The target was a DUF1488 domain-containing protein.

Target sequence: MLRIKPDHGTITFFLASGATRQMCQLATTFNTQKQAFSYLQRHRTEFERIARARLALGELEDGVVVLSML

Starting nanobody (VHH), numbered sequentially along the chain: QLQLQESGPGLVKPSETLSLTCTVSGGSVSSSGYLWGWIRQPPGKGLEWIGHIDYSRSTDYNPSLENRVTISVDTSKNQFSLKLSSVTAADTAVYYCARFKALSDGGFLLNYRGQGTLVTVSS

Modelled complex:
Amino acid sequence: MLRIKPDHGTITFFLASGATRQMCQLATTFNTQKQAFSYLQRHRTEFERIARARLALGELEDGVVVLSML
Amino acid sequence: QLQLQESGPGLVKPSETLSLTCTVSGGSVSSSGYLWGWIRQPPGKGLEWIGHIDYSRSTDYNPSLENRVTISVDTSKNQFSLKLSSVTAADTAVYYCARFKALSDGGFLLNYRGQGTLVTVSS
Repeated sequence: MLRIKPDHGTITFFLASGATRQMCQLATTFNTQKQAFSYLQRHRTEFERIARARLALGELEDGVVVLSML
Repeated sequence: QLQLQESGPGLVKPSETLSLTCTVSGGSVSSSGYLWGWIRQPPGKGLEWIGHIDYSRSTDYNPSLENRVTISVDTSKNQFSLKLSSVTAADTAVYYCARFKALSDGGFLLNYRGQGTLVTVSS
């Protein structure tokens, strides 16, 4: 399920892409946004690479790049 | 507990300016490290980032909208606002005000958002 409102364990972030900002959502099994954010930050380079690859392939759900835990 | 509340007209005529205000409580629009801005979702369509403004009043806008968008802050009222000029039916959407947390690479995280308000562009 895609949401623009942060959900428990789901985190929404925006990937800088030149002058544009691409909305991304990472679905996690963590119980809090703080834990999910820490996980995203710990793996940020990998999630950025995956998100850019999916964007290049046009793999969007309602304008959002949807990511899963590594 | 931060709260964000959108306010403004729910109906706007074509060619006019859409104007929304977000009232912030439980936090300050002047806090460093945060961005204040707007996201929208047209009915049955994808989500779109509109833009944001930071504590120093530096703005960043979605290039597809930048020639029609102004985001500003009123620190005395603890509010920030959206003006979108020359609207058409394509601008009909649910509009959300939001606080983002800046990331070191120019990206940002959606931290909090309002309930959203539907704005319809119609004659």

All complexes were modelled, and the binding outcomes drawn from them are predictions, not measurements.

## Round 1

In the binder's CDR3, p.Gly107Ala/p.Leu109Tyr replaced a glycine that grazed target Phe14 and Ala16 and a leucine lying against target Phe13 and Phe37. When both entered the starting design, predicted binding improved, and this variant became the reference, the design on which further mutations were made. Tyr109 kept both aromatic partners, Ala107 also brushed target Leu15 and Glu48, and binder Leu103 reached target Gln41. An aromatic ring may suit the two phenylalanines, although this round did not separate the mutations.

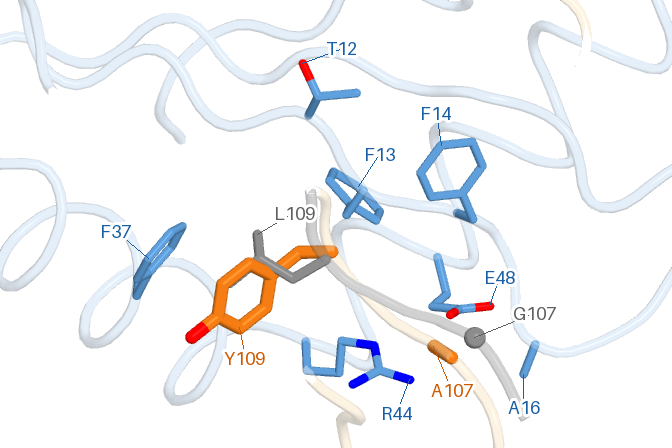
Mutations p.Gly107Ala/p.Leu109Tyr near target Phe13, Phe14 and Phe37, with old side chains gray, new ones orange and target residues blue. Dashes in these pictures mark polar contacts in a single prediction; only those that persist from model to model count as bonds in the text.

## Round 2

The CDR3 pair p.Phe108Ser/p.Tyr109Leu restored leucine beside target Phe13 and Phe37 and removed a ring resting on target Phe14 and Arg21, at a position backbone-bonded to Phe14. Once both were in place, the binder was predicted to bind far more loosely. No reliable pose emerged, though losing two rings plausibly removed important packing.

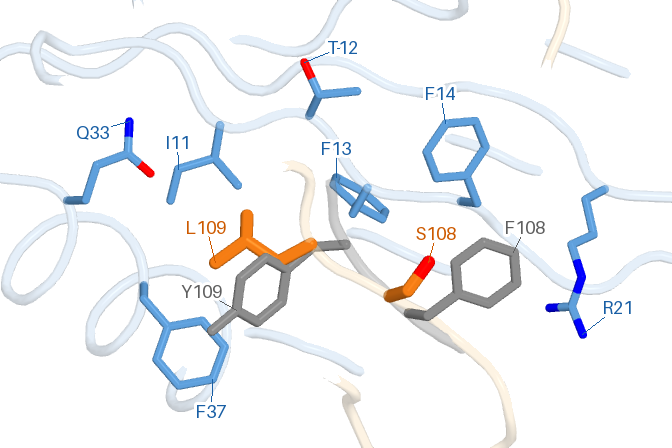
Mutations p.Phe108Ser/p.Tyr109Leu with target Phe13, Phe14, Arg21 and Phe37.

## Round 3

Mutation p.Asp105Glu lengthened a CDR3 residue that formed a salt bridge with target Arg44 but lay near the like-charged Glu48. The prediction: a far better binder, and the new reference. Glu105 held no stable target contact, while binder Gly106 gained a backbone hydrogen bond with target Ala16. That bond and reduced repulsion may have outweighed the lost salt bridge.

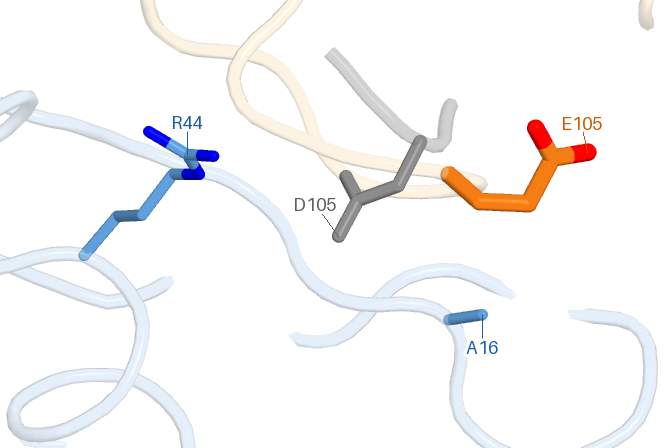
Mutation p.Asp105Glu with target Ala16 and Arg44.

## Round 4

In CDR3, p.Phe100Ile replaced a ring in contact with target Phe14. When it was introduced into the reference, predicted binding declined. Ile100 still met Phe14, but the pose shifted. Binder Phe108 exchanged target Arg21 for Ala16, binder Leu110 gained target Phe14, and binder Leu103 and Tyr109 lost target Phe13 and Leu40, respectively. The branched side chain may have seated the loop less well.

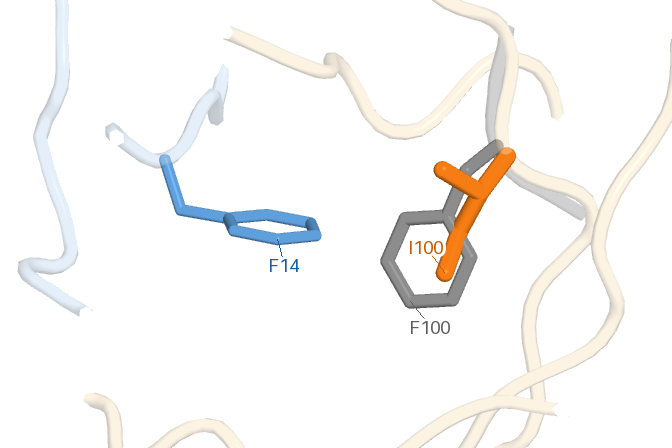
Mutation p.Phe100Ile with target Phe14.

## Round 5

Mutation p.Leu103Thr altered a CDR3 leucine nestled among target Phe13, Leu40, Gln41 and Arg44, its backbone hydrogen-bonded to Arg44. Once threonine was in place, modelled binding was far looser. Thr103 only skimmed target Gln41, Arg44 and Glu48, and binder Tyr109 lost its packing against Gln41. Threonine was probably too short and polar to fill this site.

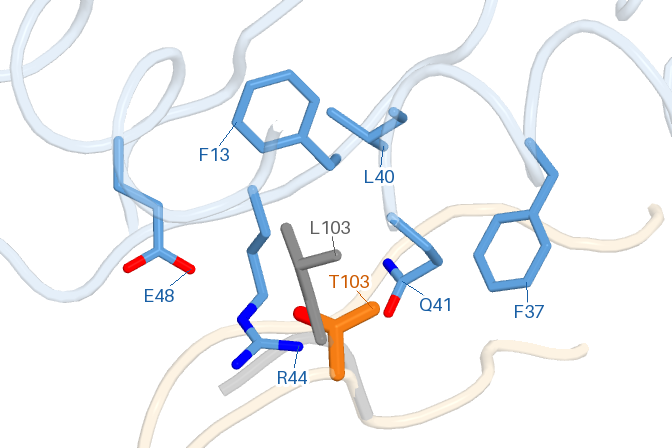
Mutation p.Leu103Thr with target Phe13, Leu40, Gln41 and Arg44.

## Round 6

The CDR3 mutation p.Tyr109Thr removed a tyrosine that now contacted target Phe13, Phe37, Leu40 and Gln41 and hydrogen-bonded to Gln41. The computed result: a far worse binder. The variant could not be placed reliably; a small side chain presumably could not span this patch.

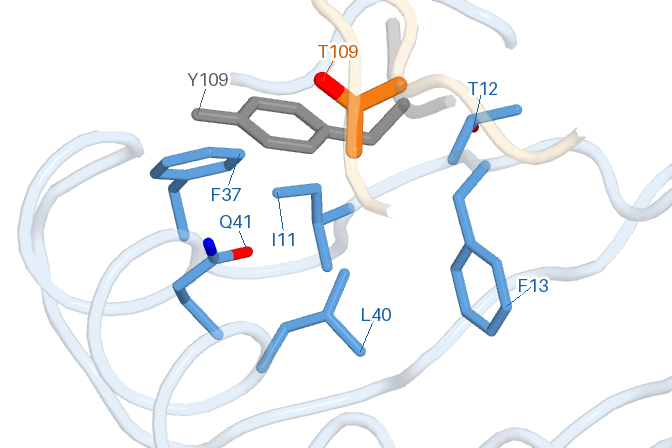
Mutation p.Tyr109Thr with target Phe13, Phe37, Leu40 and Gln41.

## Round 7

The pair p.Gly106Gln/p.Ala107Tyr enlarged two CDR3 residues, the first backbone-bonded to target Ala16 and the second touching target Leu15. When both entered the reference, predicted binding fell sharply. Gln106 kept the bond and leaned on Ala16, and Tyr107 met target Phe13, Leu15 and Arg44. However, binder Leu103 lost Phe13 and Arg44, and binder Ser104 lost its hydrogen bond to target Glu48. The added bulk may have displaced better contacts.

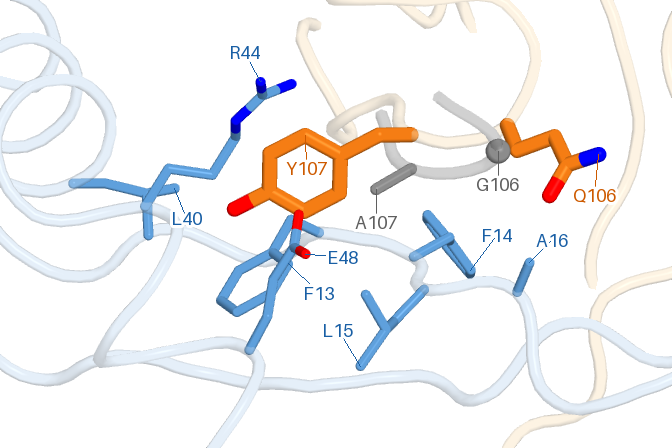
Mutations p.Gly106Gln/p.Ala107Tyr with target Phe13, Leu15, Ala16 and Arg44.

## Round 8

Mutations p.Asp60Gln/p.Leu110Thr changed a CDR2 aspartate salt-bridged to target Arg21 and a CDR3 leucine that lay against target Thr12 and paired with its backbone. Once both were made, the binder was expected to bind far more loosely. No dependable pose was obtained, and the lost charge, the lost hydrophobic surface or both could have been responsible.

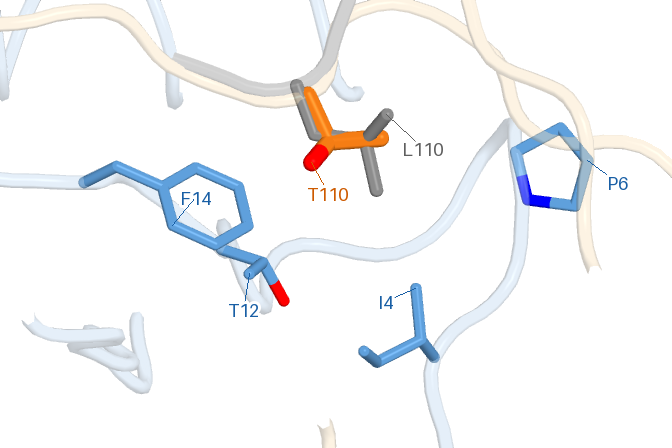
Mutation p.Leu110Thr with target Ile4, Pro6, Thr12 and Phe14.

## Round 9

In CDR3, p.Phe100Trp/p.Tyr109Leu enlarged the ring on target Phe14 and removed the one spanning target Phe13, Phe37, Leu40 and Gln41. The prediction: a far worse binder. Its pose was uncertain, and the effect of tryptophan could not be separated from the loss of tyrosine.

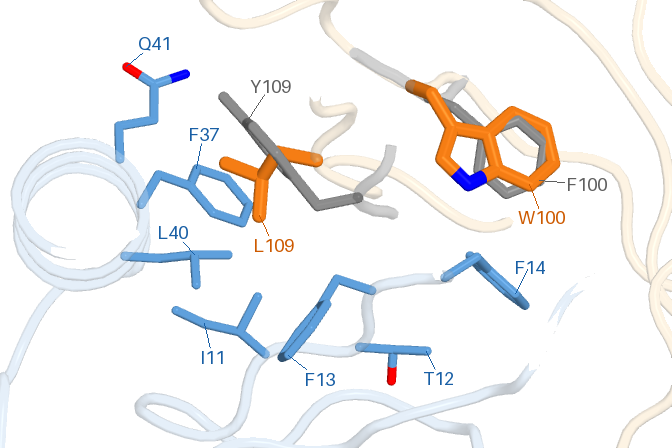
Mutations p.Phe100Trp/p.Tyr109Leu overlaid on the reference pose, with target Phe13, Phe14 and Phe37.

## Round 10

Mutation p.Ala102Asp added a charge at a CDR3 position in slight contact with target Gln41. When it was introduced, predicted binding declined. Asp102 touched Gln41 just as lightly, so the contacts did not explain the result.

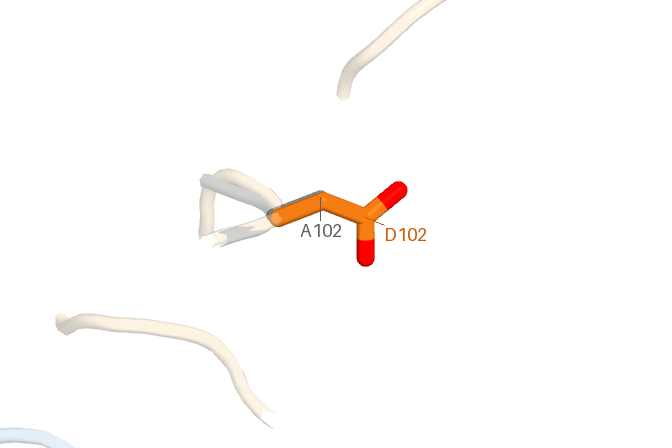
Mutation p.Ala102Asp, with no target residue near enough to be drawn.

## Round 11

The CDR3 pair p.Lys101Arg/p.Tyr109Leu replaced a lysine that grazed target Gln41 and the tyrosine covering target Phe13, Phe37, Leu40 and Gln41. Once both were present, modelled binding was much looser. Arg101 made no lasting target contact, Leu109 rested on target Ile11 and Phe37, and binder Leu103 lost target Arg44. Reduced coverage of the patch was a plausible cause, though neither mutation was isolated here.

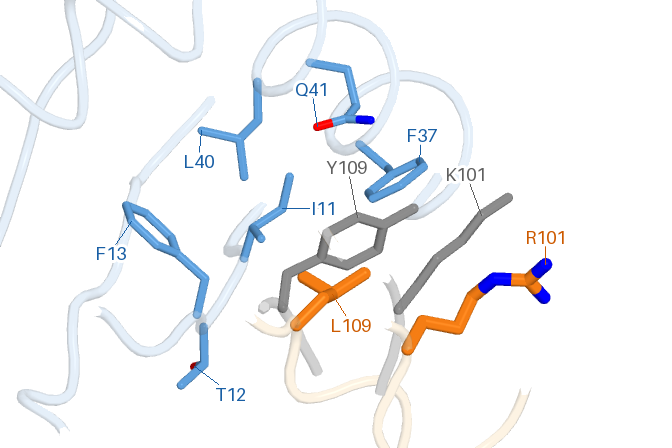
Mutations p.Lys101Arg/p.Tyr109Leu with target Ile11, Phe37 and Gln41.

## Round 12

Made alone, p.Tyr109Leu removed the same CDR3 ring from target Phe13, Phe37, Leu40 and Gln41. The computed outcome: a far worse binder. Leu109 again settled on target Ile11 and Phe37, and binder Leu103 lost target Leu40 and Arg44. This mutation therefore sufficed for a large predicted loss, perhaps because tyrosine both bonded to Gln41 and supported Leu103.

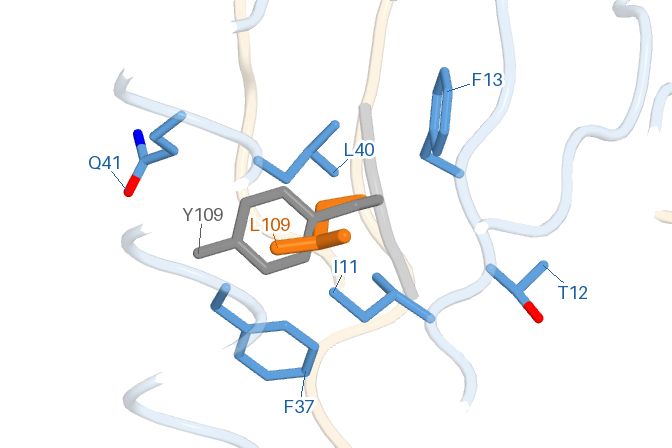
Mutation p.Tyr109Leu with target Ile11, Phe13, Phe37 and Gln41.

## Round 13

Mutation p.Tyr109Arg put a flexible cation where the CDR3 tyrosine met target Phe13, Phe37, Leu40 and Gln41. When it entered the reference, predicted binding dropped steeply. No trustworthy pose was found. Arginine can stack on aromatic rings, but burying its charge in this largely nonpolar patch was probably costly.

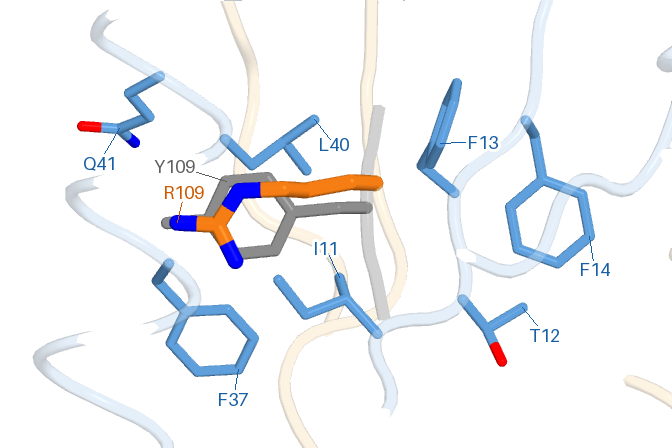
Mutation p.Tyr109Arg overlaid on the reference pose, with target Phe13, Phe37 and Leu40.

## Round 14

In CDR3, p.Gly106Asp added an acidic side chain to the residue backbone-bonded to target Ala16. Once it was in place, the binder was predicted to bind more tightly and became the reference. Asp106 kept the bond and formed a salt bridge with target Arg52, although binder Leu103 lost target Phe13. The new charge pair likely accounted for the gain.

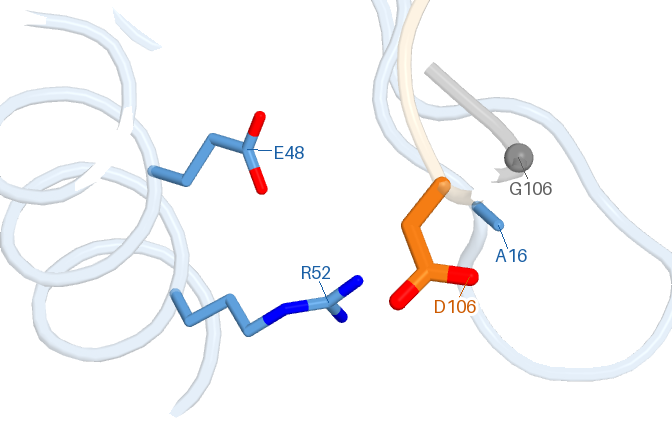
Mutation p.Gly106Asp with target Ala16, Glu48 and Arg52.

## Round 15

Mutation p.Lys101Thr replaced a CDR3 lysine that had no persistent target contact in the reference. The prediction: a far worse binder. Thr101 had none either, so the contacts offered no explanation; an effect on loop shape or charge balance was possible.

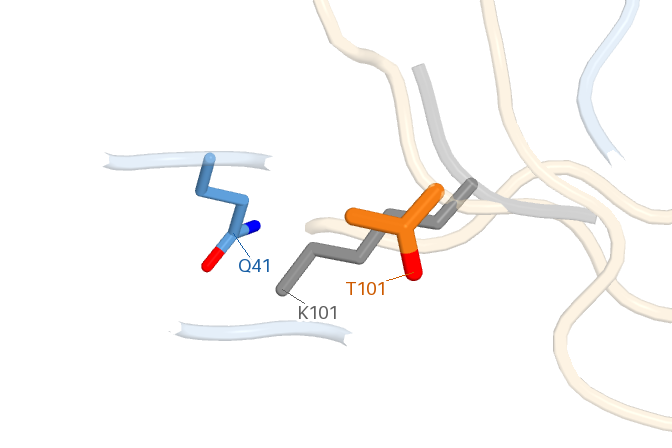
Mutation p.Lys101Thr with target Gln41.

## Round 16

With p.Tyr109His, a smaller ring replaced the CDR3 tyrosine on target Phe13, Phe37, Leu40 and Gln41. When it was introduced, computed binding declined greatly. His109 retained both phenylalanines but lost Leu40 and Gln41, including the hydrogen bond, while binder Leu103 regained target Phe13. Aromatic character alone appeared insufficient without tyrosine's reach.

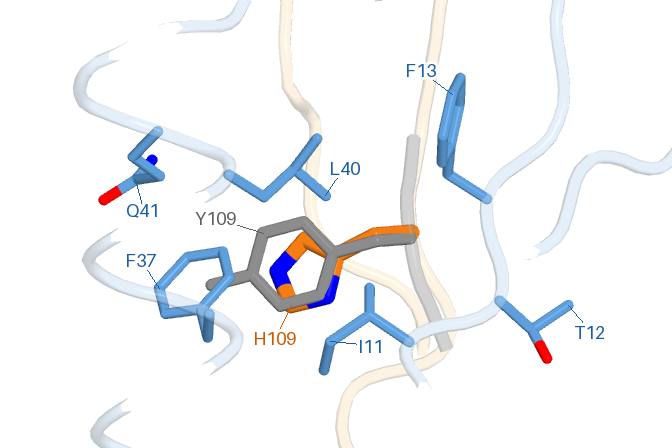
Mutation p.Tyr109His with target Phe13, Phe37, Leu40 and Gln41.

## Round 17

Mutation p.Tyr109Asn substituted a short amide for the CDR3 ring against target Phe13, Phe37, Leu40 and Gln41. Once it was made, predicted binding was far looser. The pose shifted, with Asn109 contacting target Ile11 and Phe37 and hydrogen-bonding to the Thr12 backbone. That bond apparently could not replace the ring's interactions.

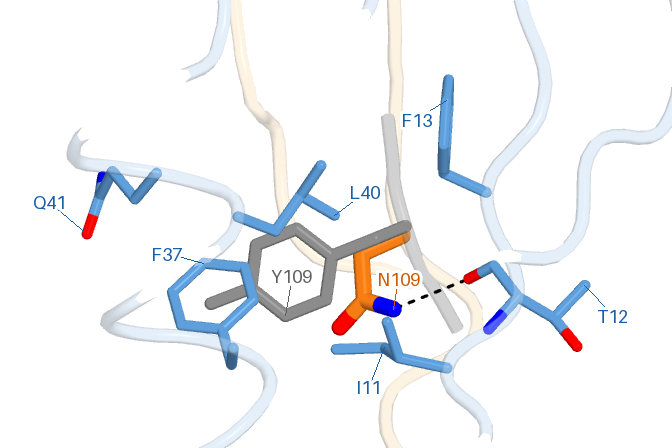
Mutation p.Tyr109Asn with target Ile11, Thr12 and Phe37.

## Round 18

The CDR3 pair p.Phe100Tyr/p.Tyr109Thr added a hydroxyl to the ring on target Phe14 and shortened the residue covering target Phe13, Phe37, Leu40 and Gln41. The modelled result: a far worse binder. No pose was well supported. Threonine at 109 had been very unfavorable alone, so little could be inferred about Tyr100.

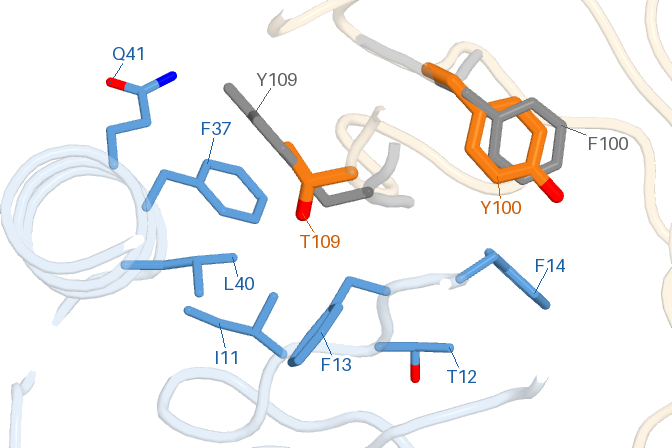
Mutations p.Phe100Tyr/p.Tyr109Thr overlaid on the reference pose, with target Phe13, Phe14 and Phe37.

## Round 19

In CDR3, p.Phe108Tyr/p.Asn111Trp changed the phenylalanine that lay on target Phe14 and Arg21 and paired with the Phe14 backbone, along with an asparagine brushing target Gln33 and Phe37. When both were introduced, predicted binding fell sharply. The complex had no reliable pose, and either larger side chain might have crowded the interface.

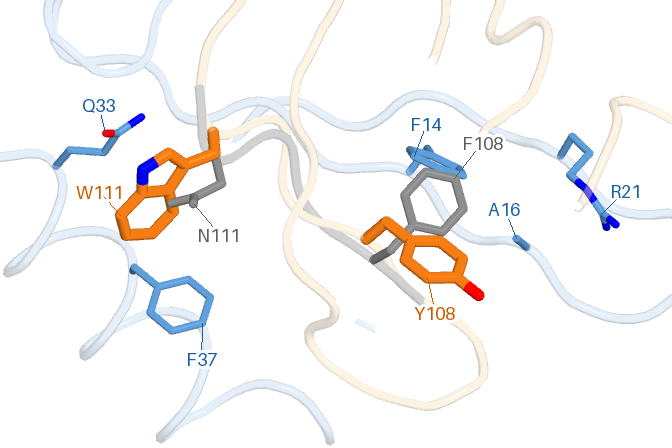
Mutations p.Phe108Tyr/p.Asn111Trp with target Phe14, Arg21, Gln33 and Phe37.

## Final design and target preferences

The best design was the reference from round 14, carrying p.Asp105Glu/p.Gly106Asp/p.Gly107Ala/p.Leu109Tyr. It was predicted to bind far better than the starting nanobody, with a confidently modelled interface.

Final sequence: QLQLQESGPGLVKPSETLSLTCTVSGGSVSSSGYLWGWIRQPPGKGLEWIGHIDYSRSTDYNPSLENRVTISVDTSKNQFSLKLSSVTAADTAVYYCARFKALSEDAFYLNYRGQGTLVTVSS

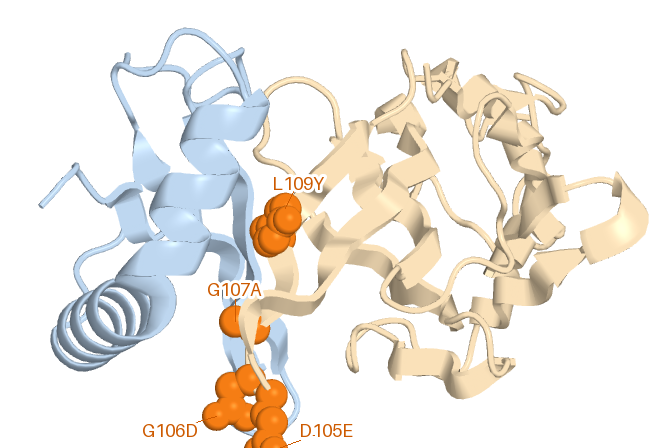
The final complex, with the target pale blue, the binder pale orange and side chains that differ from the start as orange spheres.

The predictions favored a CDR3 running along the target's strand, with binder positions 106, 108 and 110 backbone-bonded to target Ala16, Phe14 and Thr12. The clearest preference was for binder Tyr109, which bridged target Phe13 on that strand and the helical residues Phe37, Leu40 and Gln41. Leucine, threonine, arginine, histidine and asparagine all fared far worse in its place. Nearby, binder position 103 favored leucine over threonine against target Leu40, Gln41 and Arg44. Binder Phe100, Phe108 and framework Trp49 supplied aromatic packing around target Phe14, though only Phe100 was tested alone.

Among charged residues, the models favored binder Asp106 opposite target Arg52, and glutamate at 105 over an aspartate close to target Glu48. Binder Asp60 remained paired with target Arg21, and the small Ala107 fitted against target Leu15. The predictions argued against joint enlargement of binder positions 106 and 107 to glutamine and tyrosine, and against isoleucine at 100, threonine at 101 and aspartate at 102, the last two despite little or no direct target contact.